Researcher: The target is a helix-turn-helix DNA binding domain protein, possibly just one domain of it. Which site does the antibody Fv face?

Modeller: A largely acidic surface of helix and loops, beside a hydrophobic patch on the strands. Every structure and outcome here is a computed prediction, not a laboratory measurement.

Researcher: The target sequence is: MKQLDLDLVRSLQRLTQLKDAGWKFLPEGETGYYLAVKQDQVVVVEELGDLQECMEIEHTMSVGGVA

The starting Fv, numbered sequentially along each chain, is: VH: EVQLVESGGGLVQPGGSLRLSCAASGFTLSNYKMHWVRQAPGKGLEWVASIKLSSGSISYADSVKGRFTISADTSKNTAYLQMNSLRAEDTAVYYCARYAEIRGVNLRVLGYWGQGTLVTVSS VL: DIQMTQSPSSLSASVGDRVTITCRASQSIMTLLAWYQQKPGKAPKLLIYSASTLHSGVPSRFSGSRSGTDFTLTISSLQPEDFATYYCQQYKSRTWTFGQGTKVEIK

Computed backbone of the complex, before any changes:
Amino acid sequence: MKQLDLDLVRSLQRLTQLKDAGWKFLPEGETGYYLAVKQDQVVVVEELGDLQECMEIEHTMSVGGVA
Amino acid sequence: EVQLVESGGGLVQPGGSLRLSCAASGFTLSNYKMHWVRQAPGKGLEWVASIKLSSGSISYADSVKGRFTISADTSKNTAYLQMNSLRAEDTAVYYCARYAEIRGVNLRVLGYWGQGTLVTVSS
Amino acid sequence: DIQMTQSPSSLSASVGDRVTITCRASQSIMTLLAWYQQKPGKAPKLLIYSASTLHSGVPSRFSGSRSGTDFTLTISSLQPEDFATYYCQQYKSRTWTFGQGTKVEIK
């Protein structure tokens, strides 16, 4: 029986939260990575850990924002 | 305190080989992506290679593919650039670098640089 | 690849001058542009990322702006420690490219 990677599950939960909050994920190039976009914010997402930058920005925006 | 120290530069003949080291301190190398950027004398900056140690994902600039190999030794907290089939146009100061960070979040821009090591390829 | 065209290649200025450096991308890079300062014999130092966000510890006399694919670094009142070479860098693509640099020299 194959057990889910906890890091993967957390990443998918973050992705779902970001999409629900209005983030869009645009592929960069044919085989490249993604650009995460919300309003004037742009984050390069090359790997799942990069979603943490999106989460920090989202937190800042939701608390009326230090920027 | 984050520090990066390059070593291994020197004079080498065309067609020769040289291995550069980048000793890291103040952070665990295996948790980060490491980069090599070079600067020919009197010229601008050129990205060379990157490695993400956790995944083993590696990328190279077209100008060095097949000749250079980036690697790391996590037990020594050190990254390496093996340079083979060296050419005169590889003459440069070679920097190793790491992404900047705010509150534990990587910013995809180079905030930490070593002092550089000079590689001269000349007959 | 995305070409970054920097201008001017050099300029001479006096302490207190307002200095403007421009960088143009050959295609859209959105806001994914950084500025670096490099002094002779030293590694580059990050100044600005995301086109306009100052990196920690960078003096407020530095600012960045964007209009489409045109990016501007401004030093509002040049200081003696600001005589250096400045590079822009796009980081939208995996193949990072830098501008050719702008050398700011003392007049």

Does light-chain L32Y with S93R strengthen or weaken the predicted complex?

Modeller: Weakens it greatly. In the starting design, light-chain Leu32 rests against target Val42 and Val44, and Ser93 forms a backbone hydrogen bond with target Tyr33. The candidate has no reliable pose. Larger side chains may crowd the patch, but neither mutation can be blamed individually.

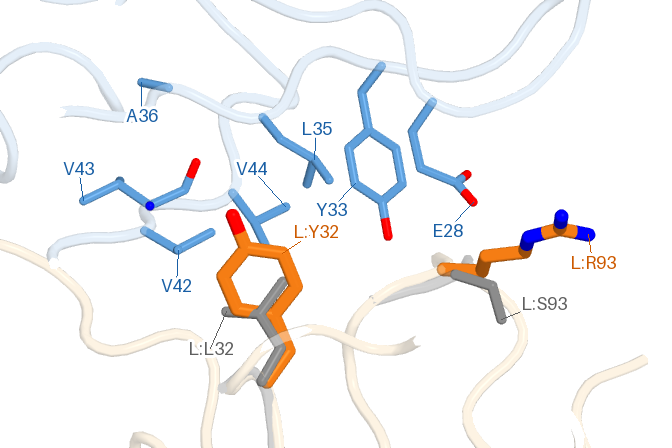
Light-chain L32Y and S93R overlaid on the earlier pose near target Tyr33, Val42 and Val44, with old side chains gray, new ones orange and target residues blue. In every panel, a dashed line is a polar contact in that particular model; the text counts only contacts that most of the models share.

Researcher: How's predicted binding affected by light-chain K92L?

Modeller: Negatively. Lys92, in CDR-L3, lies against target Glu28 and Leu35 and makes a backbone hydrogen bond with Tyr33. Leucine removes a positive charge beside that glutamate, and no dependable pose emerges.

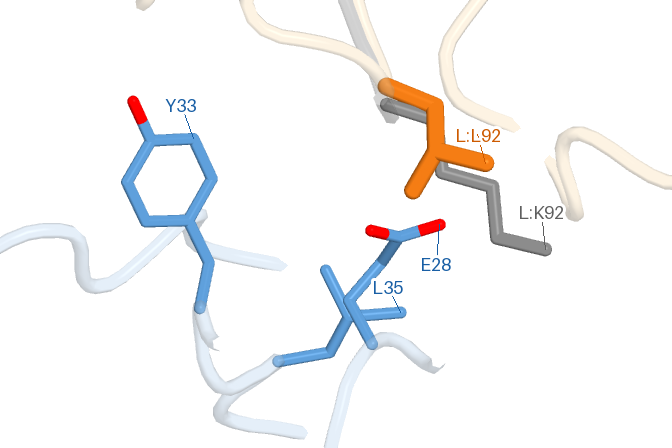
Light-chain K92L with target Glu28, Tyr33 and Leu35.

Researcher: Heavy-chain N106P with light-chain M30Y: keep or toss, binding-wise?

Modeller: Keep; predicted binding improves, making this the current lead. In CDR-L1, Met30 meets target Val37 and Val42, whereas Tyr30 covers Leu35 and Val42. Heavy-chain Pro106 only grazes target Glu53, as asparagine does, but neighboring Leu107 now settles against it. The ring may suit the hydrophobic patch and proline may steady CDR-H3; their contributions can't be separated.

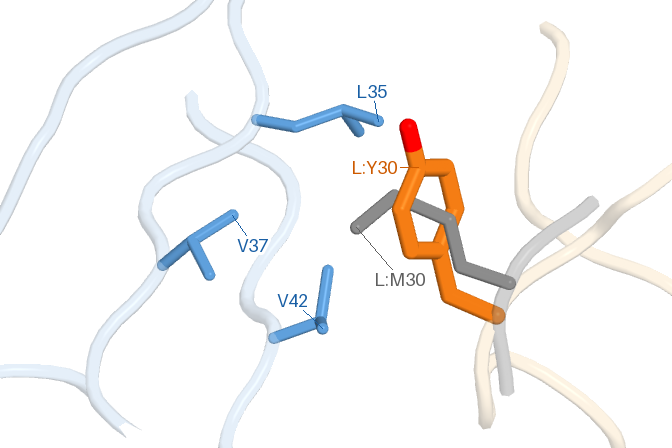
Light-chain M30Y with target Leu35, Val37 and Val42.

Researcher: Does heavy-chain K33R with light-chain K92L strengthen or weaken the complex?

Modeller: Does neither, by prediction. Heavy-chain Lys33 has a salt bridge with target Glu46, which arginine only brushes. Light-chain Leu92 gives up lysine's Glu28 salt bridge and Tyr33 hydrogen bond. Heavy-chain Arg108 loses its bridge to target Asp50, while Ile102 gains contact with Glu56. The lead stands.

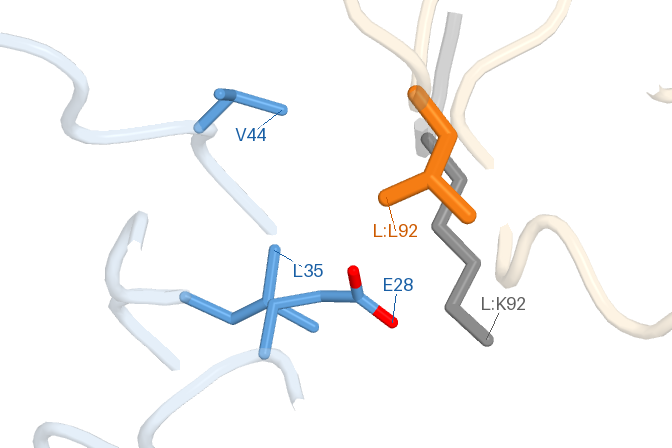
Light-chain K92L, from the paired candidate, with target Glu28, Leu35 and Val44.

Researcher: How's binding affected by light-chain K92L alone on this lead?

Modeller: It isn't, really, in the prediction, so lysine stays. Leucine again only skims the target, and the heavy-chain Arg108 bridge to target Asp50 goes. The same mutation hurts the starting design, so perhaps the improved lead depends less on this lysine.

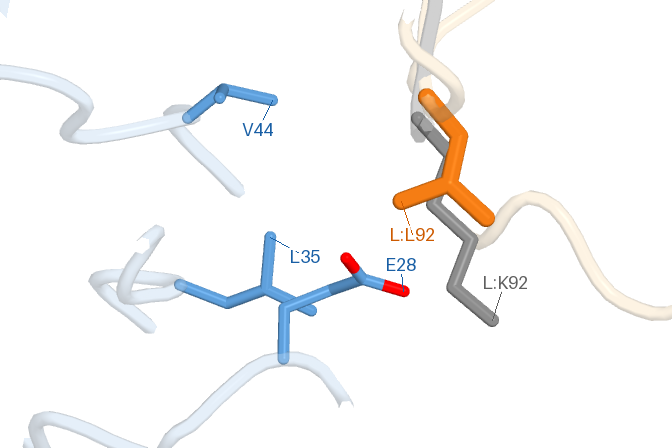
Light-chain K92L with target Glu28, Leu35 and Val44.

Researcher: Heavy-chain Y99P: keep or toss?

Modeller: Keep; modelled binding improves, and it becomes the current lead. Neither residue has lasting target contact. Further along CDR-H3, Ile102 gains contact with target Glu56 and Arg103 hydrogen-bonds to Thr60, although Arg108 loses its Asp50 bridge. Proline restricts the backbone, so it may help by shaping the loop.

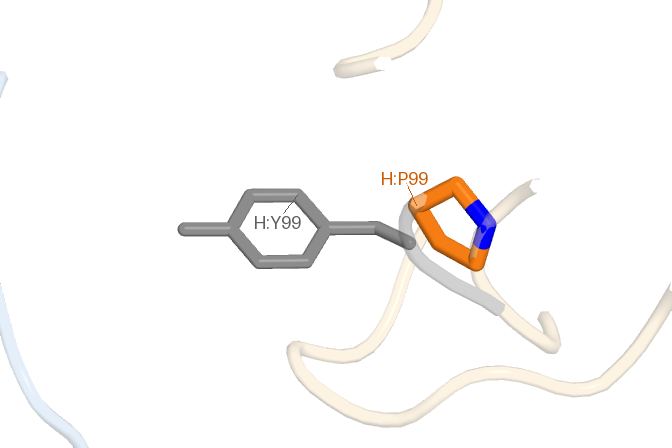
Heavy-chain Y99P, with no target residue close enough to draw.

Researcher: Does light-chain L32I strengthen or weaken the complex?

Modeller: Weakens it, as modelled. Both isomers sit against target Val42 and Val44. Heavy-chain Lys52 gains packing with target Glu47, while Ile102 loses Glu56. These contacts don't clearly explain the decline; isoleucine's branching nearer the backbone may fit less well.

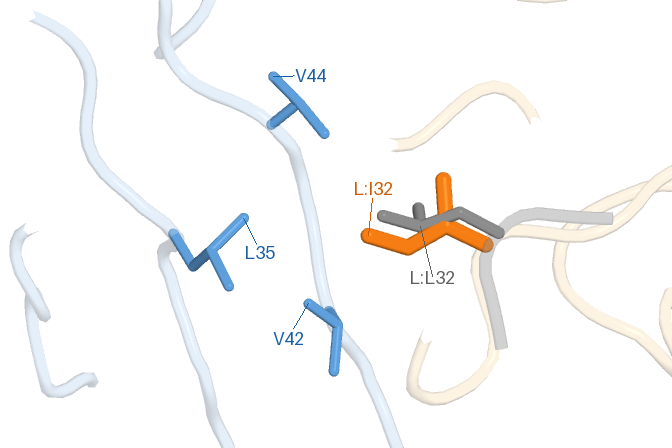
Light-chain L32I with target Leu35, Val42 and Val44.

Researcher: How's predicted binding affected by heavy-chain K33R with light-chain L32I?

Modeller: Negatively. Isoleucine still meets both target valines, but arginine loses lysine's Glu46 salt bridge and finds no stable partner. L32I is unfavorable alone, so the decline can't be pinned on arginine.

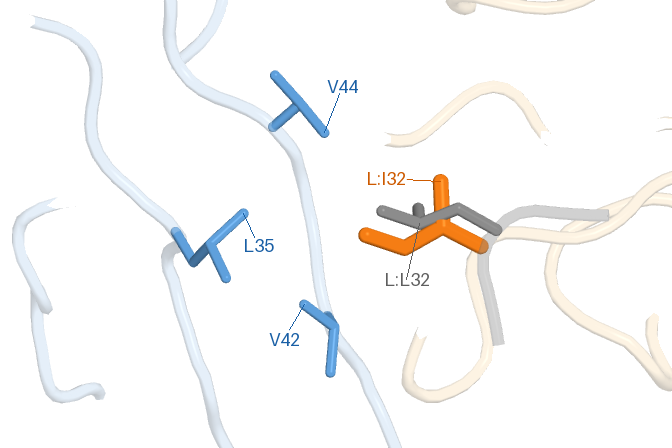
Light-chain L32I, from the candidate with heavy-chain K33R, beside target Leu35, Val42 and Val44.

Researcher: Light-chain L32I with T95P: keep or toss?

Modeller: Toss; predicted binding worsens. Ile32 retains the valine contacts, and neither Thr95 nor Pro95 consistently reaches the target. Light-chain Arg94 loses its packing against target Tyr33, while heavy-chain Lys52 gains packing with Glu47. Proline doesn't rescue L32I.

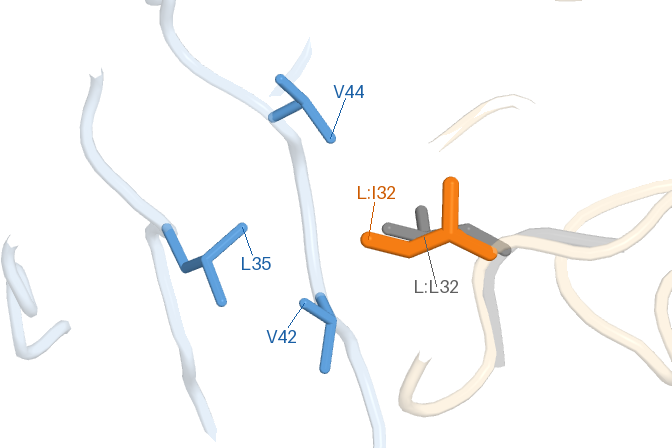
Light-chain L32I, from the candidate with T95P, beside target Leu35, Val42 and Val44.

Researcher: Does light-chain W96F strengthen or weaken the complex?

Modeller: Does neither in the prediction, so the lead stands. Neither ring holds a target contact, which may explain the tolerance. Light-chain Arg94 picks up target Glu46, and heavy-chain Ile102 lets go of Glu56.

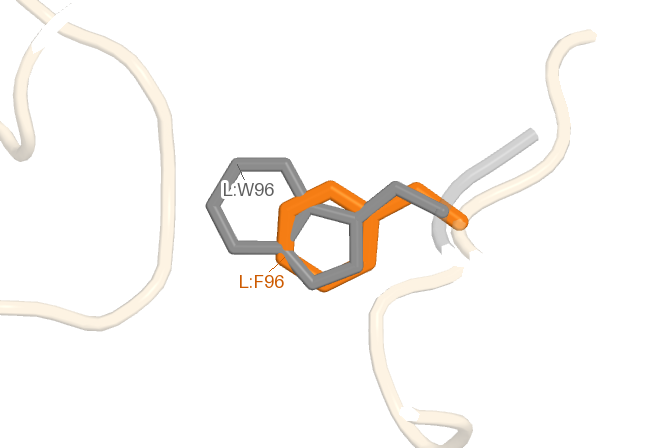
Light-chain W96F, with no target residue close enough to draw.

Researcher: How's predicted binding affected by heavy-chain K52V?

Modeller: Positively, and it becomes the current lead. In CDR-H2, Lys52's salt bridge with target Glu47 gives way to valine packing against that residue. Heavy-chain Lys33 now nestles against target Glu46 and Glu47 and bridges to Asp50, though Arg103 loses its Thr60 hydrogen bond. A compact, neutral neighbor plausibly lets Lys33 sit better among the acids.

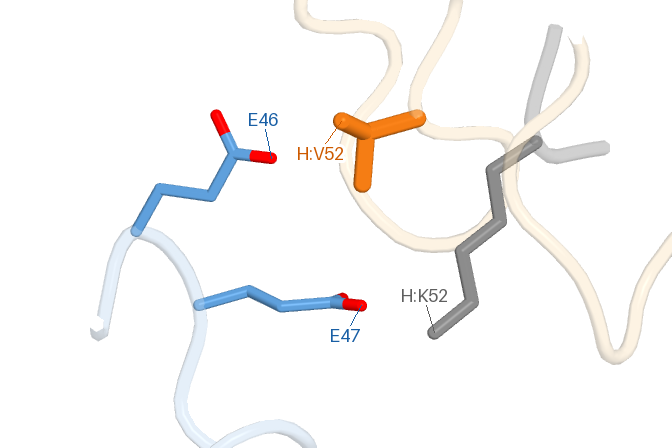
Heavy-chain K52V with target Glu46 and Glu47.

Researcher: Heavy-chain R108F: keep or toss?

Modeller: Toss; predicted binding worsens sharply. Arg108 hydrogen-bonds to target Tyr33, leans on Val44 and forms a salt bridge with Glu46. Phenylalanine touches the same residues but offers neither charge nor a side-chain hydrogen bond donor, the likely problem. Light-chain Tyr91 and Trp96 gain hydrogen bonds to target Tyr33 as Lys92 loses its own, which evidently doesn't compensate.

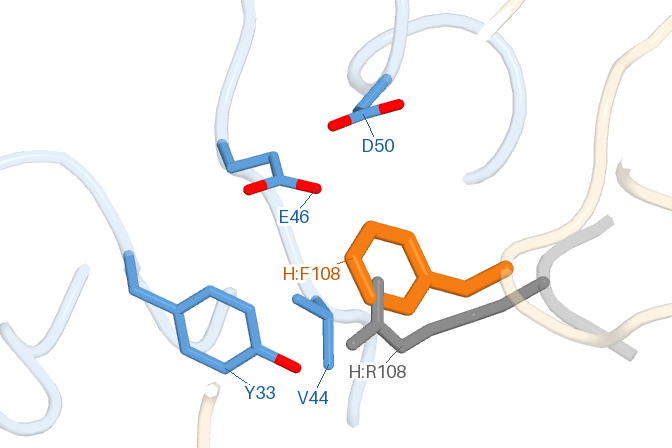
Heavy-chain R108F with target Tyr33, Val44, Glu46 and Asp50.

Researcher: Does light-chain Y30Q strengthen or weaken the predicted complex?

Modeller: Weakens it greatly. Tyrosine covers target Leu35 and Val42; with glutamine, the Fv has no trustworthy placement. Methionine also supports a pose in the starting design, so this position seems to need nonpolar surface that an amide lacks.

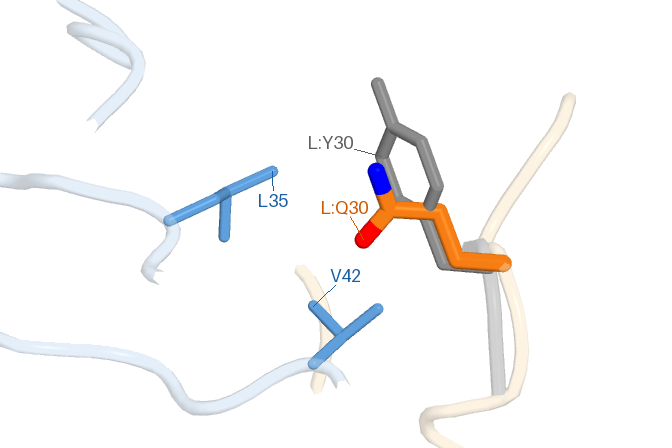
Light-chain Y30Q overlaid on the earlier pose, with target Leu35 and Val42.

Researcher: How's predicted binding affected by heavy-chain V105K?

Modeller: Very negatively. Val105 tucks against Gln52, Glu53 and Glu56 on the target helix, and lysine leaves the pose uncertain. Despite the nearby acids, this spot probably needs a short side chain fitting against their carbon stems.

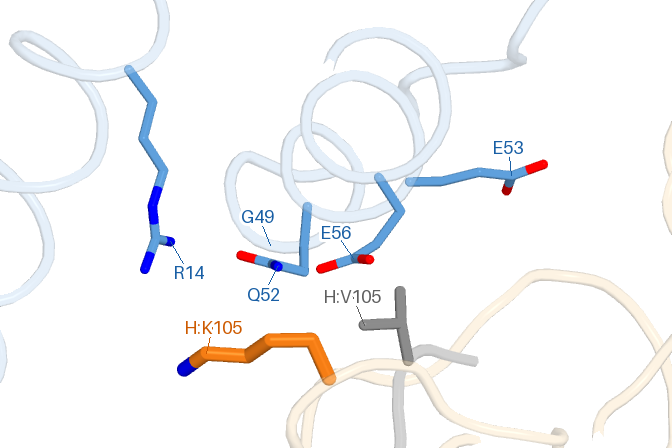
Heavy-chain V105K with target Gln52, Glu53 and Glu56.

Researcher: Heavy-chain L107E: keep or toss?

Modeller: Toss; predicted binding worsens greatly. Leu107 rests against target Glu53, and glutamate yields no convincing pose. Replacing a nonpolar contact with a negative charge there probably causes repulsion.

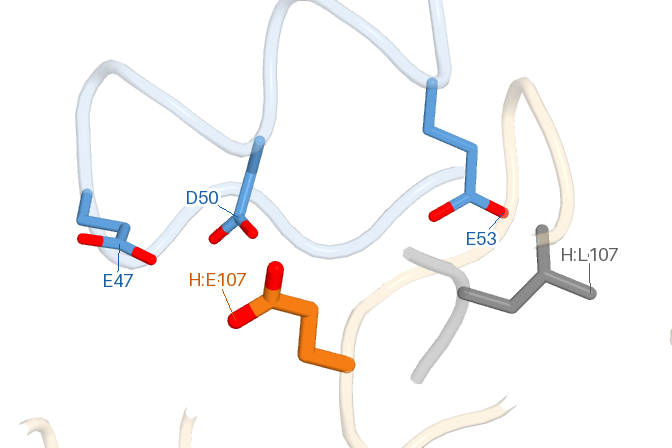
Heavy-chain L107E overlaid on the earlier pose, with target Glu47, Asp50 and Glu53.

Researcher: Does light-chain K92F with S93Y strengthen or weaken the predicted complex?

Modeller: Weakens it greatly. Phe92 meets target Glu28, Thr31 and Tyr33 but forfeits the Glu28 salt bridge. Tyr93 trades serine's backbone bond with target Tyr33 for contacts with Glu30 and Thr31. Meanwhile, heavy-chain Lys33 and Val52 lose their packing against the Glu46–Glu47 loop. The rings may shift the Fv, though neither mutation is isolated.

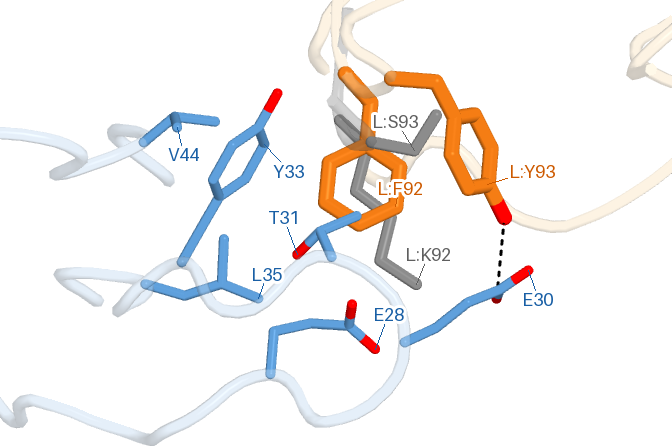
Light-chain K92F and S93Y with target Glu28, Glu30, Thr31 and Tyr33.

Researcher: How's predicted binding affected by heavy-chain S55D?

Modeller: Very negatively. Ser55 has no persistent target contact, but aspartate puts a negative charge near target Glu47. Heavy-chain Lys33 loses its packing with target Glu46, and Arg108 its hydrogen bond to Tyr33. Repulsion likely unsettles the surrounding interface.

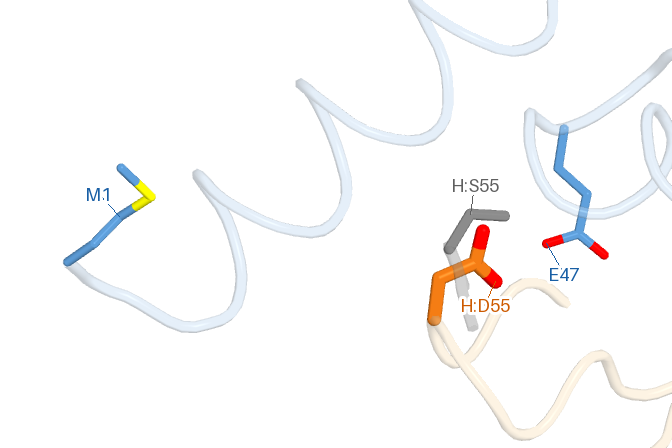
Heavy-chain S55D with target Met1 and Glu47.

Researcher: Which design comes out best overall?

Modeller: The one carrying heavy-chain K52V, Y99P and N106P with light-chain M30Y. Its interface is confidently modelled, and it is predicted to bind far better than the start.

Its sequence is: VH: EVQLVESGGGLVQPGGSLRLSCAASGFTLSNYKMHWVRQAPGKGLEWVASIVLSSGSISYADSVKGRFTISADTSKNTAYLQMNSLRAEDTAVYYCARPAEIRGVPLRVLGYWGQGTLVTVSS VL: DIQMTQSPSSLSASVGDRVTITCRASQSIYTLLAWYQQKPGKAPKLLIYSASTLHSGVPSRFSGSRSGTDFTLTISSLQPEDFATYYCQQYKSRTWTFGQGTKVEIK

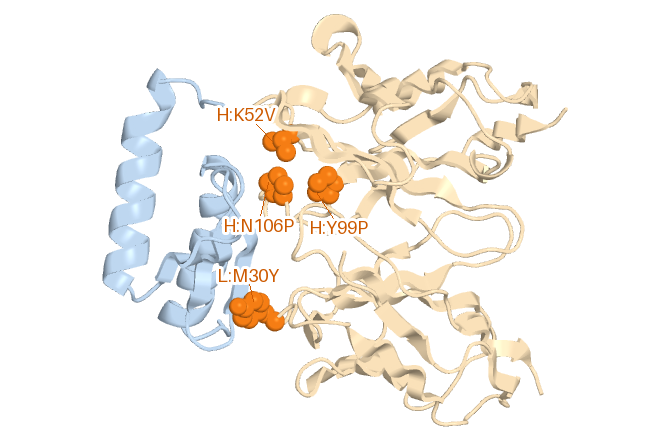
The final complex, with the target pale blue, the binder pale orange and side chains that differ from the start as orange spheres.

Researcher: What does this target want from a binder?

Modeller: The predictions favor precisely placed positive charges: heavy-chain Lys33 at target Glu46 and Asp50, Arg108 at Glu46 and Tyr33, and Arg103 at Glu56. They favor aliphatic packing from heavy-chain Val52 at target Glu47 and from Val105 and Leu107 along the helix. Proline suits heavy-chain 99, and possibly 106.

On the hydrophobic strands, they favor light-chain Tyr30 and Leu32 over target Leu35, Val42 and Val44. Light-chain Lys92 and Ser93 hold target Tyr33 through backbone hydrogen bonds, with Arg94 alongside, although leucine at 92 is tolerated in one background.

They disfavor acids at heavy-chain 55 and 107, lysine at 105 and phenylalanine at 108. On the light chain, they disfavor glutamine at 30, isoleucine at 32 and paired aromatic rings at 92 and 93. Even on this acidic target, a positive charge seems to help only where it fits.